The starting design is a 64-residue minibinder that lays its first helix across the target, a carrier domain-containing protein, while the end of its second helix makes a smaller patch of contact. All structures here are computed, and each effect comes from a prediction of the interface, not a measurement.

Target sequence: MAVIDFARTSFPDDAAWHLQISGGLDSATMGSLLLLVNERNSATAGAFQKASKPGPVDRIVLSAVYADAARIMVEHALNQDDFTEDTDFPEGSLGATLLNLVEQLFPGQSITDIRLRRQQSPALFASDLQAAVKIFKV

Starting binder: SKEKAALIAWLKLLAKFNFNLKPGESRKFPGFEARMNEDGTFEVDVDPSLTEEEIEEAFRRALQ

This is the structural model for those sequences.
């Protein structure tokens, strides 16, 4: 992860964070995910810098980032045609990480059913994600 | 350091998504321990002597 000035990037100046996902599902997780935090967003940058001894506000901010990161990762997974329960992803790969995440958030549900729920009711799917990640339960 | 705290906060999220710990479970790895508390809070205790590079390597090995 990195704390940078988004005004020096192509990202919107006022975005608080950006989760970069690169490479295919067989790529290593540690090299595939990069969290960028906008240094101009003092609430977000401060929460990460104080994360070893966070105050109440810092914990809320970190929970929001974690919930949004989980949402972005789930959306990325569901958009990949090769993301299925039957795919043998290498250990330590992005695909293996995404399968573990999806099983944690939607235990016992098939990826086909999850895709259908997202297609049928996008707003309800967003609420399902908030509940599954237990947003603000800090 | 602030940079180390920020790195650990991010890697803690990745560990939470990968290890699928149930409430009350913990796993010990070289350099850190991950714990899912009974109340559903997730914690990572990192050896304070590790550098940022050593912390990243410890998590990379744990995810393999």
């Amino acid at each position: 992860m990195a704390v940078i000035d988004f005004a020096r990037t192509s990202f919107p100046d006022d975005a608080a964070w950006h989760l970069q996902i690169s490479g295919g599902l067989d790529s290593a997780t540690m090299g595939s995910l990069l969290l960028l935090v906008n240094e101009r967003n003092s609430a977000t940058a401060g929460a990460f810098q104080k994360a070893s001894k966070p105050g109440p506000v810092d914990r809320i901010v970190l929970s929001a980032v974690y919930a949004d990161a989980a949402r972005i990762m789930v959306e990325h997974a569901l958009n990949q045609d090769d993301f299925t329960e039957d795919t043998d992803f290498p250990e330590g790969s992005l695909g293996a990480t995404l399968l573990n995440l999806v099983e944690q958030l939607f235990p016992g549900q098939s990826i086909t059913d999850i895709r259908l729920r997202r297609q049928q009711s996008p707003a309800l799917f967003a609420s399902d994600l908030q509940a599954a990640v237990k947003i603000f339960k800090v | 350091s602030k940079e180390k705290a920020a790195l650990i906060a991010w890697l803690k999220l990745l560990a939470k998504f990968n290890f699928n710990l149930k409430p009350g479970e913990s796993r010990k790895f070289p350099g850190f321990e991950a714990r899912m508390n009974e109340d559903g809070t997730f914690e990572v205790d990192v050896d304070p002597s590790l550098t940022e590079e050593e912390i990243e390597e410890a998590f990379r090995r744990a995810l393999q």

Along the binder's first helix, Ala6 and Ala9 sit against target Phe48, Trp10 lies among target Met1, Leu19, Leu33 and Leu35, and Phe17 covers target Ala70, Met73 and Leu101. The second helix rests on target Met30. Each round makes one substitution in the parent sequence, meaning the best design so far.

The first round changes leucine 14 to phenylalanine, which on its own appears to disfavor predicted binding. This first-helix leucine only grazes target Met30 and Leu33, whereas the ring presses against both and reaches Thr29. However, binder Ala6 loses its backbone hydrogen bond to target Phe48, and binder Trp10 comes away from Leu33, so the added bulk may unseat the helix.

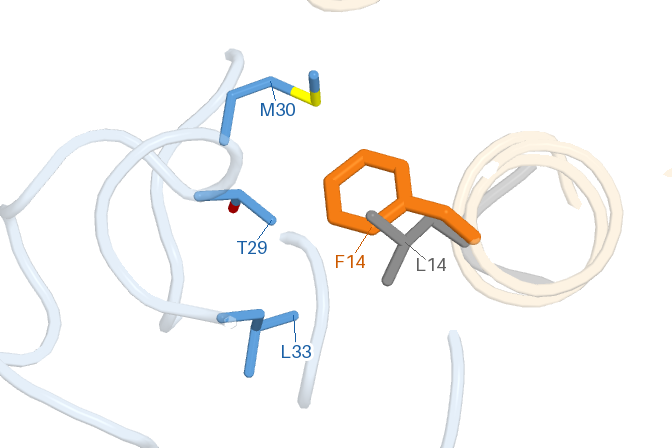
Leucine 14 to phenylalanine beside target Thr29, Met30 and Leu33, with the old side chain gray, the new one orange and target residues blue. Dashes in these pictures mark polar contacts in a single prediction; a bond that most other predictions lack is treated as absent in the text.

Next comes lysine 2 to leucine, and the predicted verdict is an impaired binder. At the start of the first helix, the lysine lies along target Gln49, which leucine hardly reaches. The bond between binder Ala6 and target Phe48 goes too, suggesting a looser fit at this end.

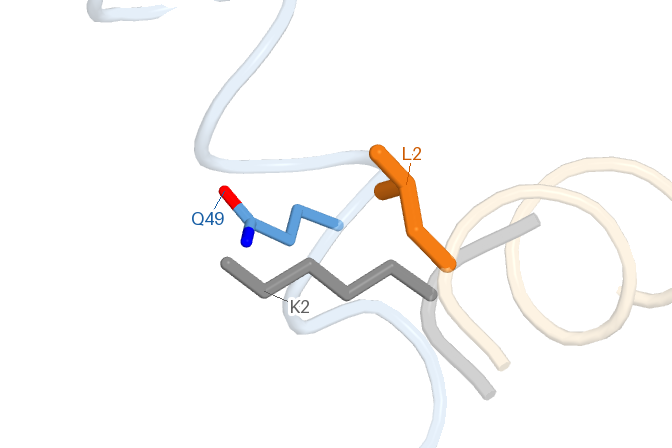
Lysine 2 to leucine, with target Gln49.

Relative to the parent sequence, glutamine 64 to lysine seems to leave modelled complex formation unaffected. Either version of the binder's last residue merely brushes target Glu91 and Gly92, and the new charge finds no salt bridge. Glutamine stays.

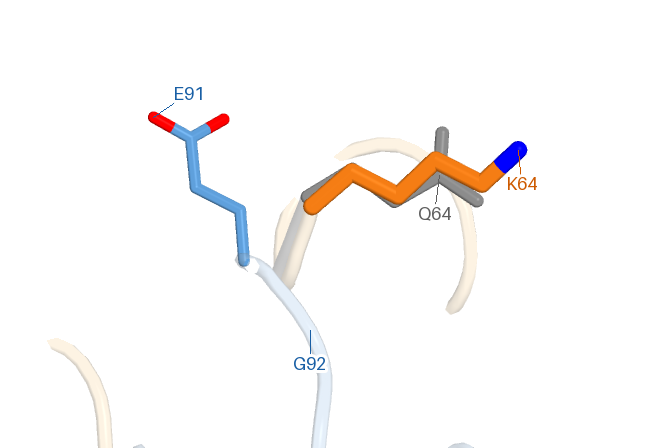
Glutamine 64 to lysine, near target Glu91 and Gly92.

With leucine 13 to glutamate, predicted affinity falls. Both side chains lie against target Tyr66 from the first helix, but a carboxylate is probably costly to shield from water there. The neighbors also shift: binder Trp10 trades target Leu33 for Tyr66 and Ala69, while target Phe48 loses its contact with binder Ala9 and its bond to binder Ala6.

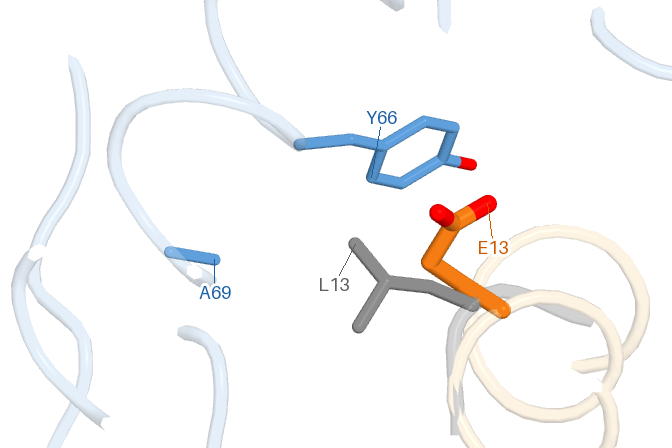
Leucine 13 to glutamate, with target Tyr66 and Ala69.

For asparagine 18 to leucine, expected affinity is down. At the far end of the first helix, the asparagine hydrogen-bonds to target Thr97. Leucine keeps the packing there and the backbone bond to target Asn100, but has nothing to offer the threonine hydroxyl, a likely cause of the drop. Binder Trp10 also slips off target Leu33.

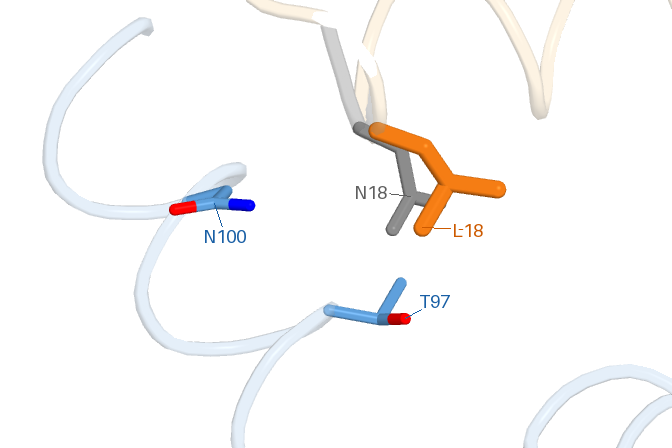
Asparagine 18 to leucine, with target Thr97 and Asn100.

Taken on its own, asparagine 18 to lysine appears to disfavor predicted binding. Again the hydrogen bond to target Thr97 goes while the packing remains, and a new contact between binder Leu14 and target Leu33 does not compensate. A polar tip apparently needs suitable reach and geometry as well.

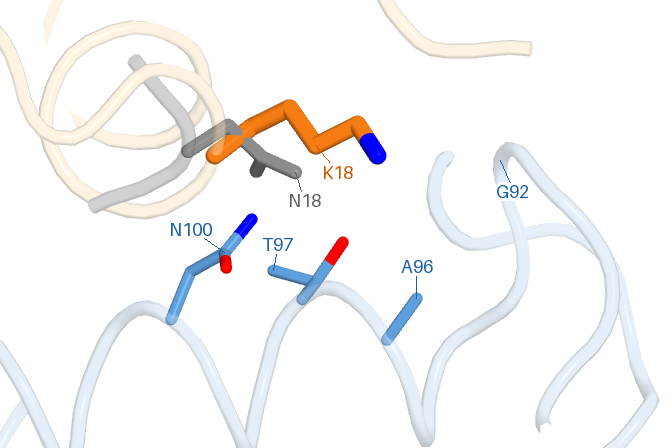
Asparagine 18 to lysine, among target Gly92, Ala96, Thr97 and Asn100.

The next variant carries leucine 63 to phenylalanine, and the predicted verdict is an improved binder. From the end of the second helix, the ring keeps leucine's contact with target Met30 and extends to Thr29, with the backbone bond to target Gly92 intact. The broader surface plausibly outweighs the packing that binder Asn18 loses against target Thr97. This becomes the parent sequence.

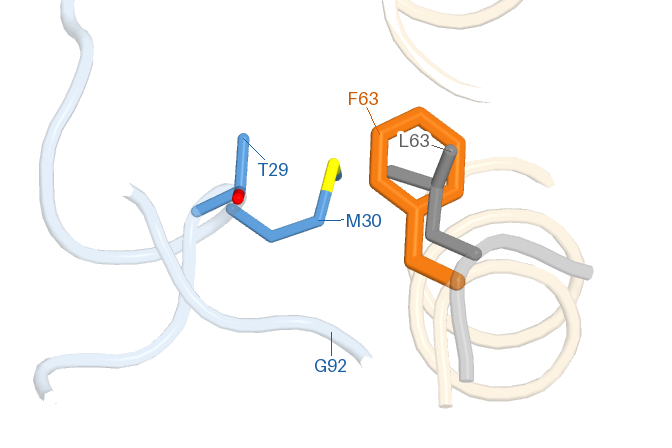
Leucine 63 to phenylalanine, with target Thr29, Met30 and Gly92.

Against that new parent, leucine 13 to isoleucine seems to favor modelled complex formation. The residue still meets target Tyr66, but now binder Lys16 and Phe17 do too, and Phe17 adds target Ala69. Binder Ala9 gives up its backbone hydrogen bond to Tyr66. Branching nearer the backbone may let the helix settle more snugly while keeping this spot hydrophobic. Ile13 is carried forward.

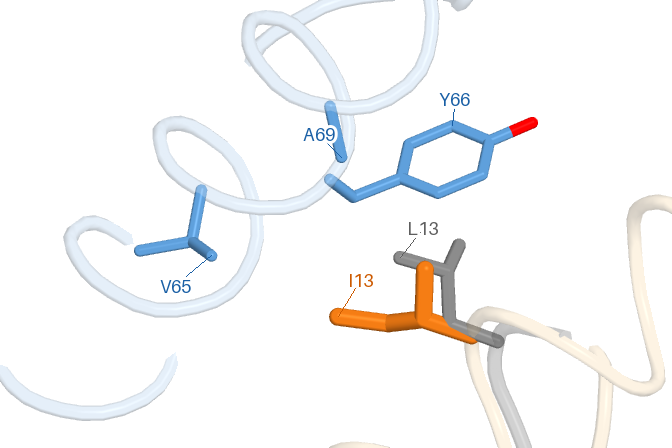
Leucine 13 to isoleucine, with target Val65, Tyr66 and Ala69.

When the binder takes alanine 5 to glutamate, its predicted affinity holds steady. The first-helix alanine only skims the target, whereas glutamate lies against target Gln49 and hydrogen-bonds to the side chain and backbone of Ser52. At the rim, such bonds may do little more than replace those to water. The parent keeps alanine.

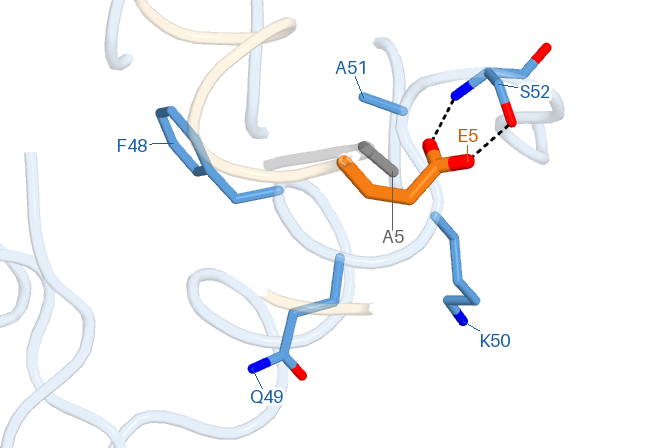
Alanine 5 to glutamate, alongside target Phe48 through Ser52.

For alanine 6 to tryptophan, expected affinity is down. The indole retains target Met1 and Phe48 and adds Val3 and Gln49, but the main-chain hydrogen bond to Phe48 is lost. A small residue here probably lets the two backbones approach closely, which extra side-chain contact cannot replace.

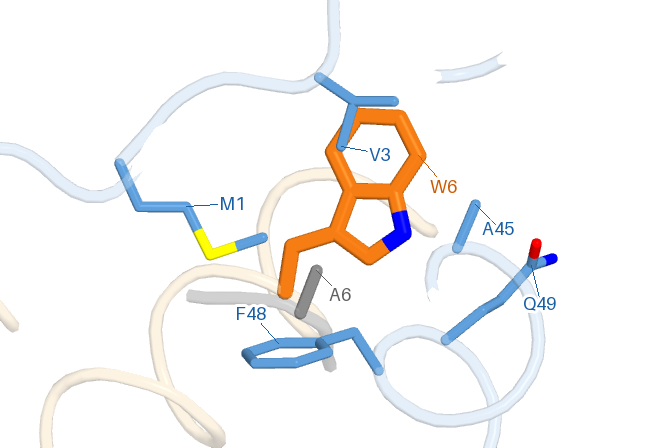
Alanine 6 to tryptophan, among target Met1, Val3, Phe48 and Gln49.

By itself, asparagine 18 to glutamate appears neutral for predicted binding, and it is not kept. Glutamate preserves the hydrogen bond to target Thr97 and the backbone bond to Asn100. Set beside leucine and lysine, this suggests that partnering the threonine hydroxyl is what counts, and either an amide or a carboxylate will serve.

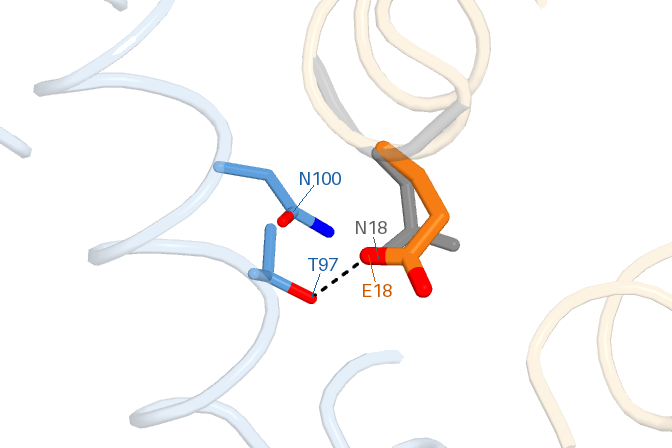
Asparagine 18 to glutamate, with target Thr97 and Asn100.

Then comes lysine 16 to aspartate, and the prediction is an improved binder. This first-helix position still touches target Tyr66 and bonds through its backbone to Gln104, but aspartate adds a hydrogen bond to the tyrosine, whose hydroxyl is a good donor for a carboxylate. Binder Trp10 gains target Ala69 and binder Leu14 gains target Leu33, although binder Phe17 loses its backbone bond to Gln104. The new bond and closer packing may both contribute. Asp16 joins the parent sequence.

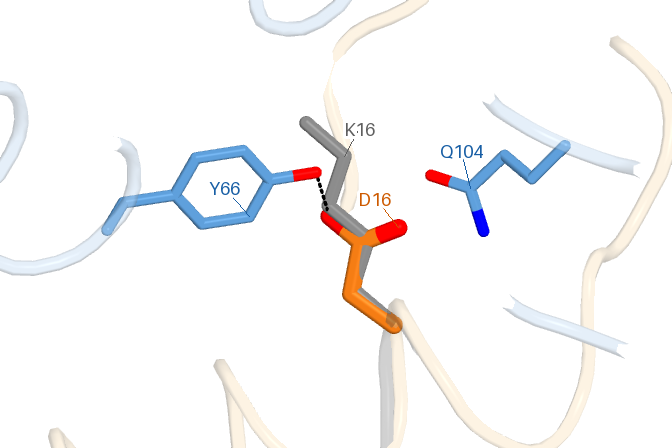
Lysine 16 to aspartate, with target Tyr66 and Gln104.

Relative to this parent, lysine 2 to threonine seems to leave modelled complex formation unchanged. Threonine maintains the contact with target Gln49 that leucine let slip, so a polar residue, long or short, may suit this spot. Lysine remains.

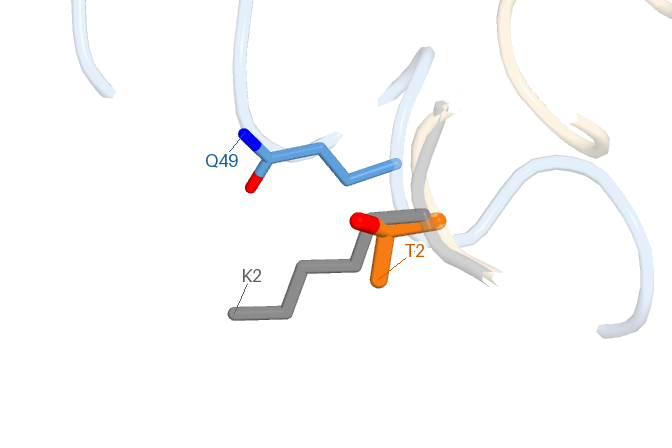
Lysine 2 to threonine, with target Gln49.

With tryptophan 10 to arginine, predicted affinity falls sharply. The indole fills a hydrophobic pocket of target Met1, Leu19, Leu35 and Ala69. Arginine keeps only Leu35, bonding to its backbone, and moves toward target Ala2 and Phe48. Binder Ala6 also loses target Met1, while binder Ile13 picks up Phe48. Putting a charge in place of the pocket's broad ring probably costs far more than these new contacts return.

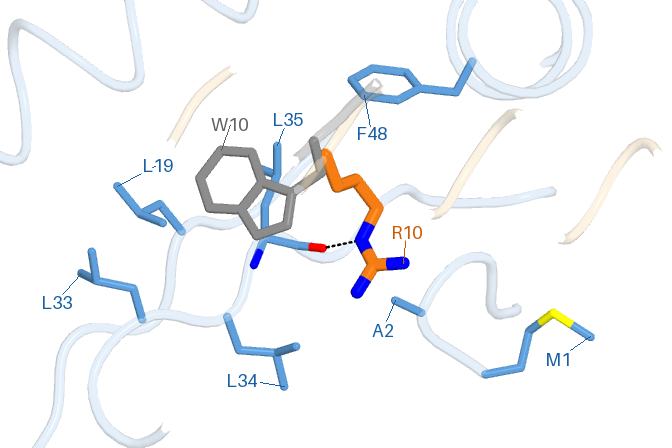
Tryptophan 10 to arginine, among target Met1, Ala2, Leu19, Leu35 and Phe48.

For arginine 60 to alanine, expected affinity is flat. Alanine still meets target Met30 from the second helix, which suggests that the contact needs only the base of the side chain. The parent is unchanged.

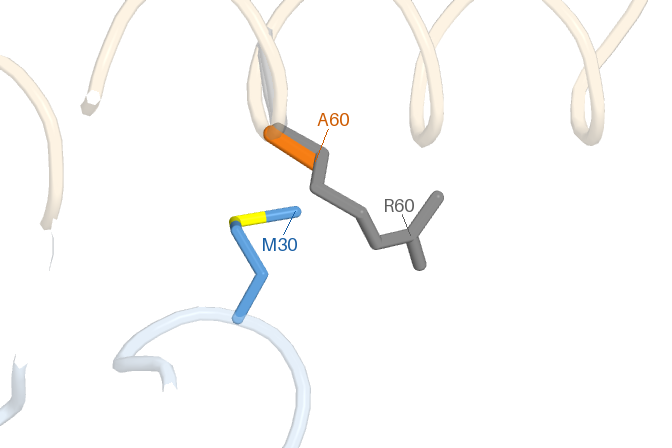
Arginine 60 to alanine, with target Met30.

Taken alone, arginine 60 to isoleucine appears neutral for predicted binding. Isoleucine also rests against target Met30, so a more hydrophobic residue here brings no evident benefit, and arginine stays.

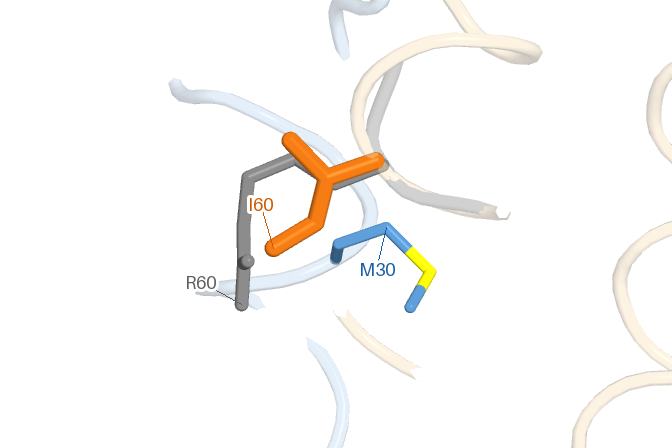
Arginine 60 to isoleucine, with target Met30.

For glutamate 56 to serine, the predicted verdict is an equivalent binder. Both residues make only glancing contact with target Met30 from the second helix, leaving little to gain or lose. Serine is not adopted.

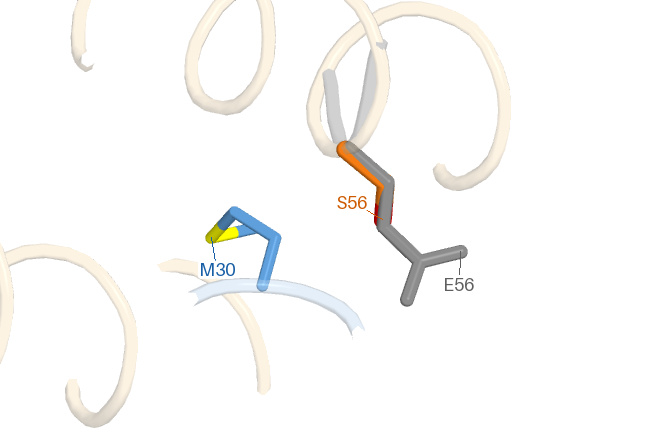
Glutamate 56 to serine, with target Met30.

The best design overall combines leucine 63 to phenylalanine, leucine 13 to isoleucine and lysine 16 to aspartate. It is predicted to bind far better than the starting design, and its interface is modelled with confidence.

Final binder: SKEKAALIAWLKILADFNFNLKPGESRKFPGFEARMNEDGTFEVDVDPSLTEEEIEEAFRRAFQ

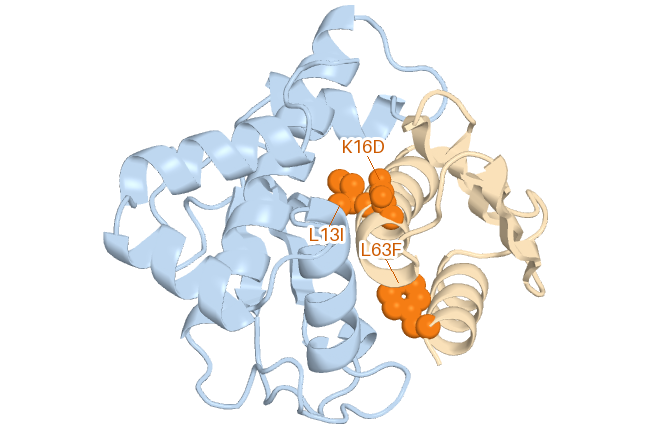
The final complex, with the target pale blue, the binder pale orange, and the substituted Ile13, Asp16 and Phe63 as orange spheres.

The predictions favor a binder whose first helix carries most of the interface. That means tryptophan at position 10 for the hydrophobic pocket, a small residue at 6 for close approach to target Phe48, and isoleucine at 13 with aspartate at 16 to engage the ring and hydroxyl of target Tyr66. Binder Phe17 packs broadly beside them, though it is never varied. Position 18 does best with a hydrogen-bond partner for target Thr97, and position 2 with a polar residue that holds target Gln49. On the second helix, phenylalanine is favored at 63, over target Thr29 and Met30. Binder positions 5, 56, 60 and 64 tolerate the substitutions tried.

The predictions argue against arginine at 10 or glutamate at 13, where charge replaces hydrophobic packing, against large rings at 6 or 14, against leucine at 2, and against residues at 18 that give up the bond to the target's threonine.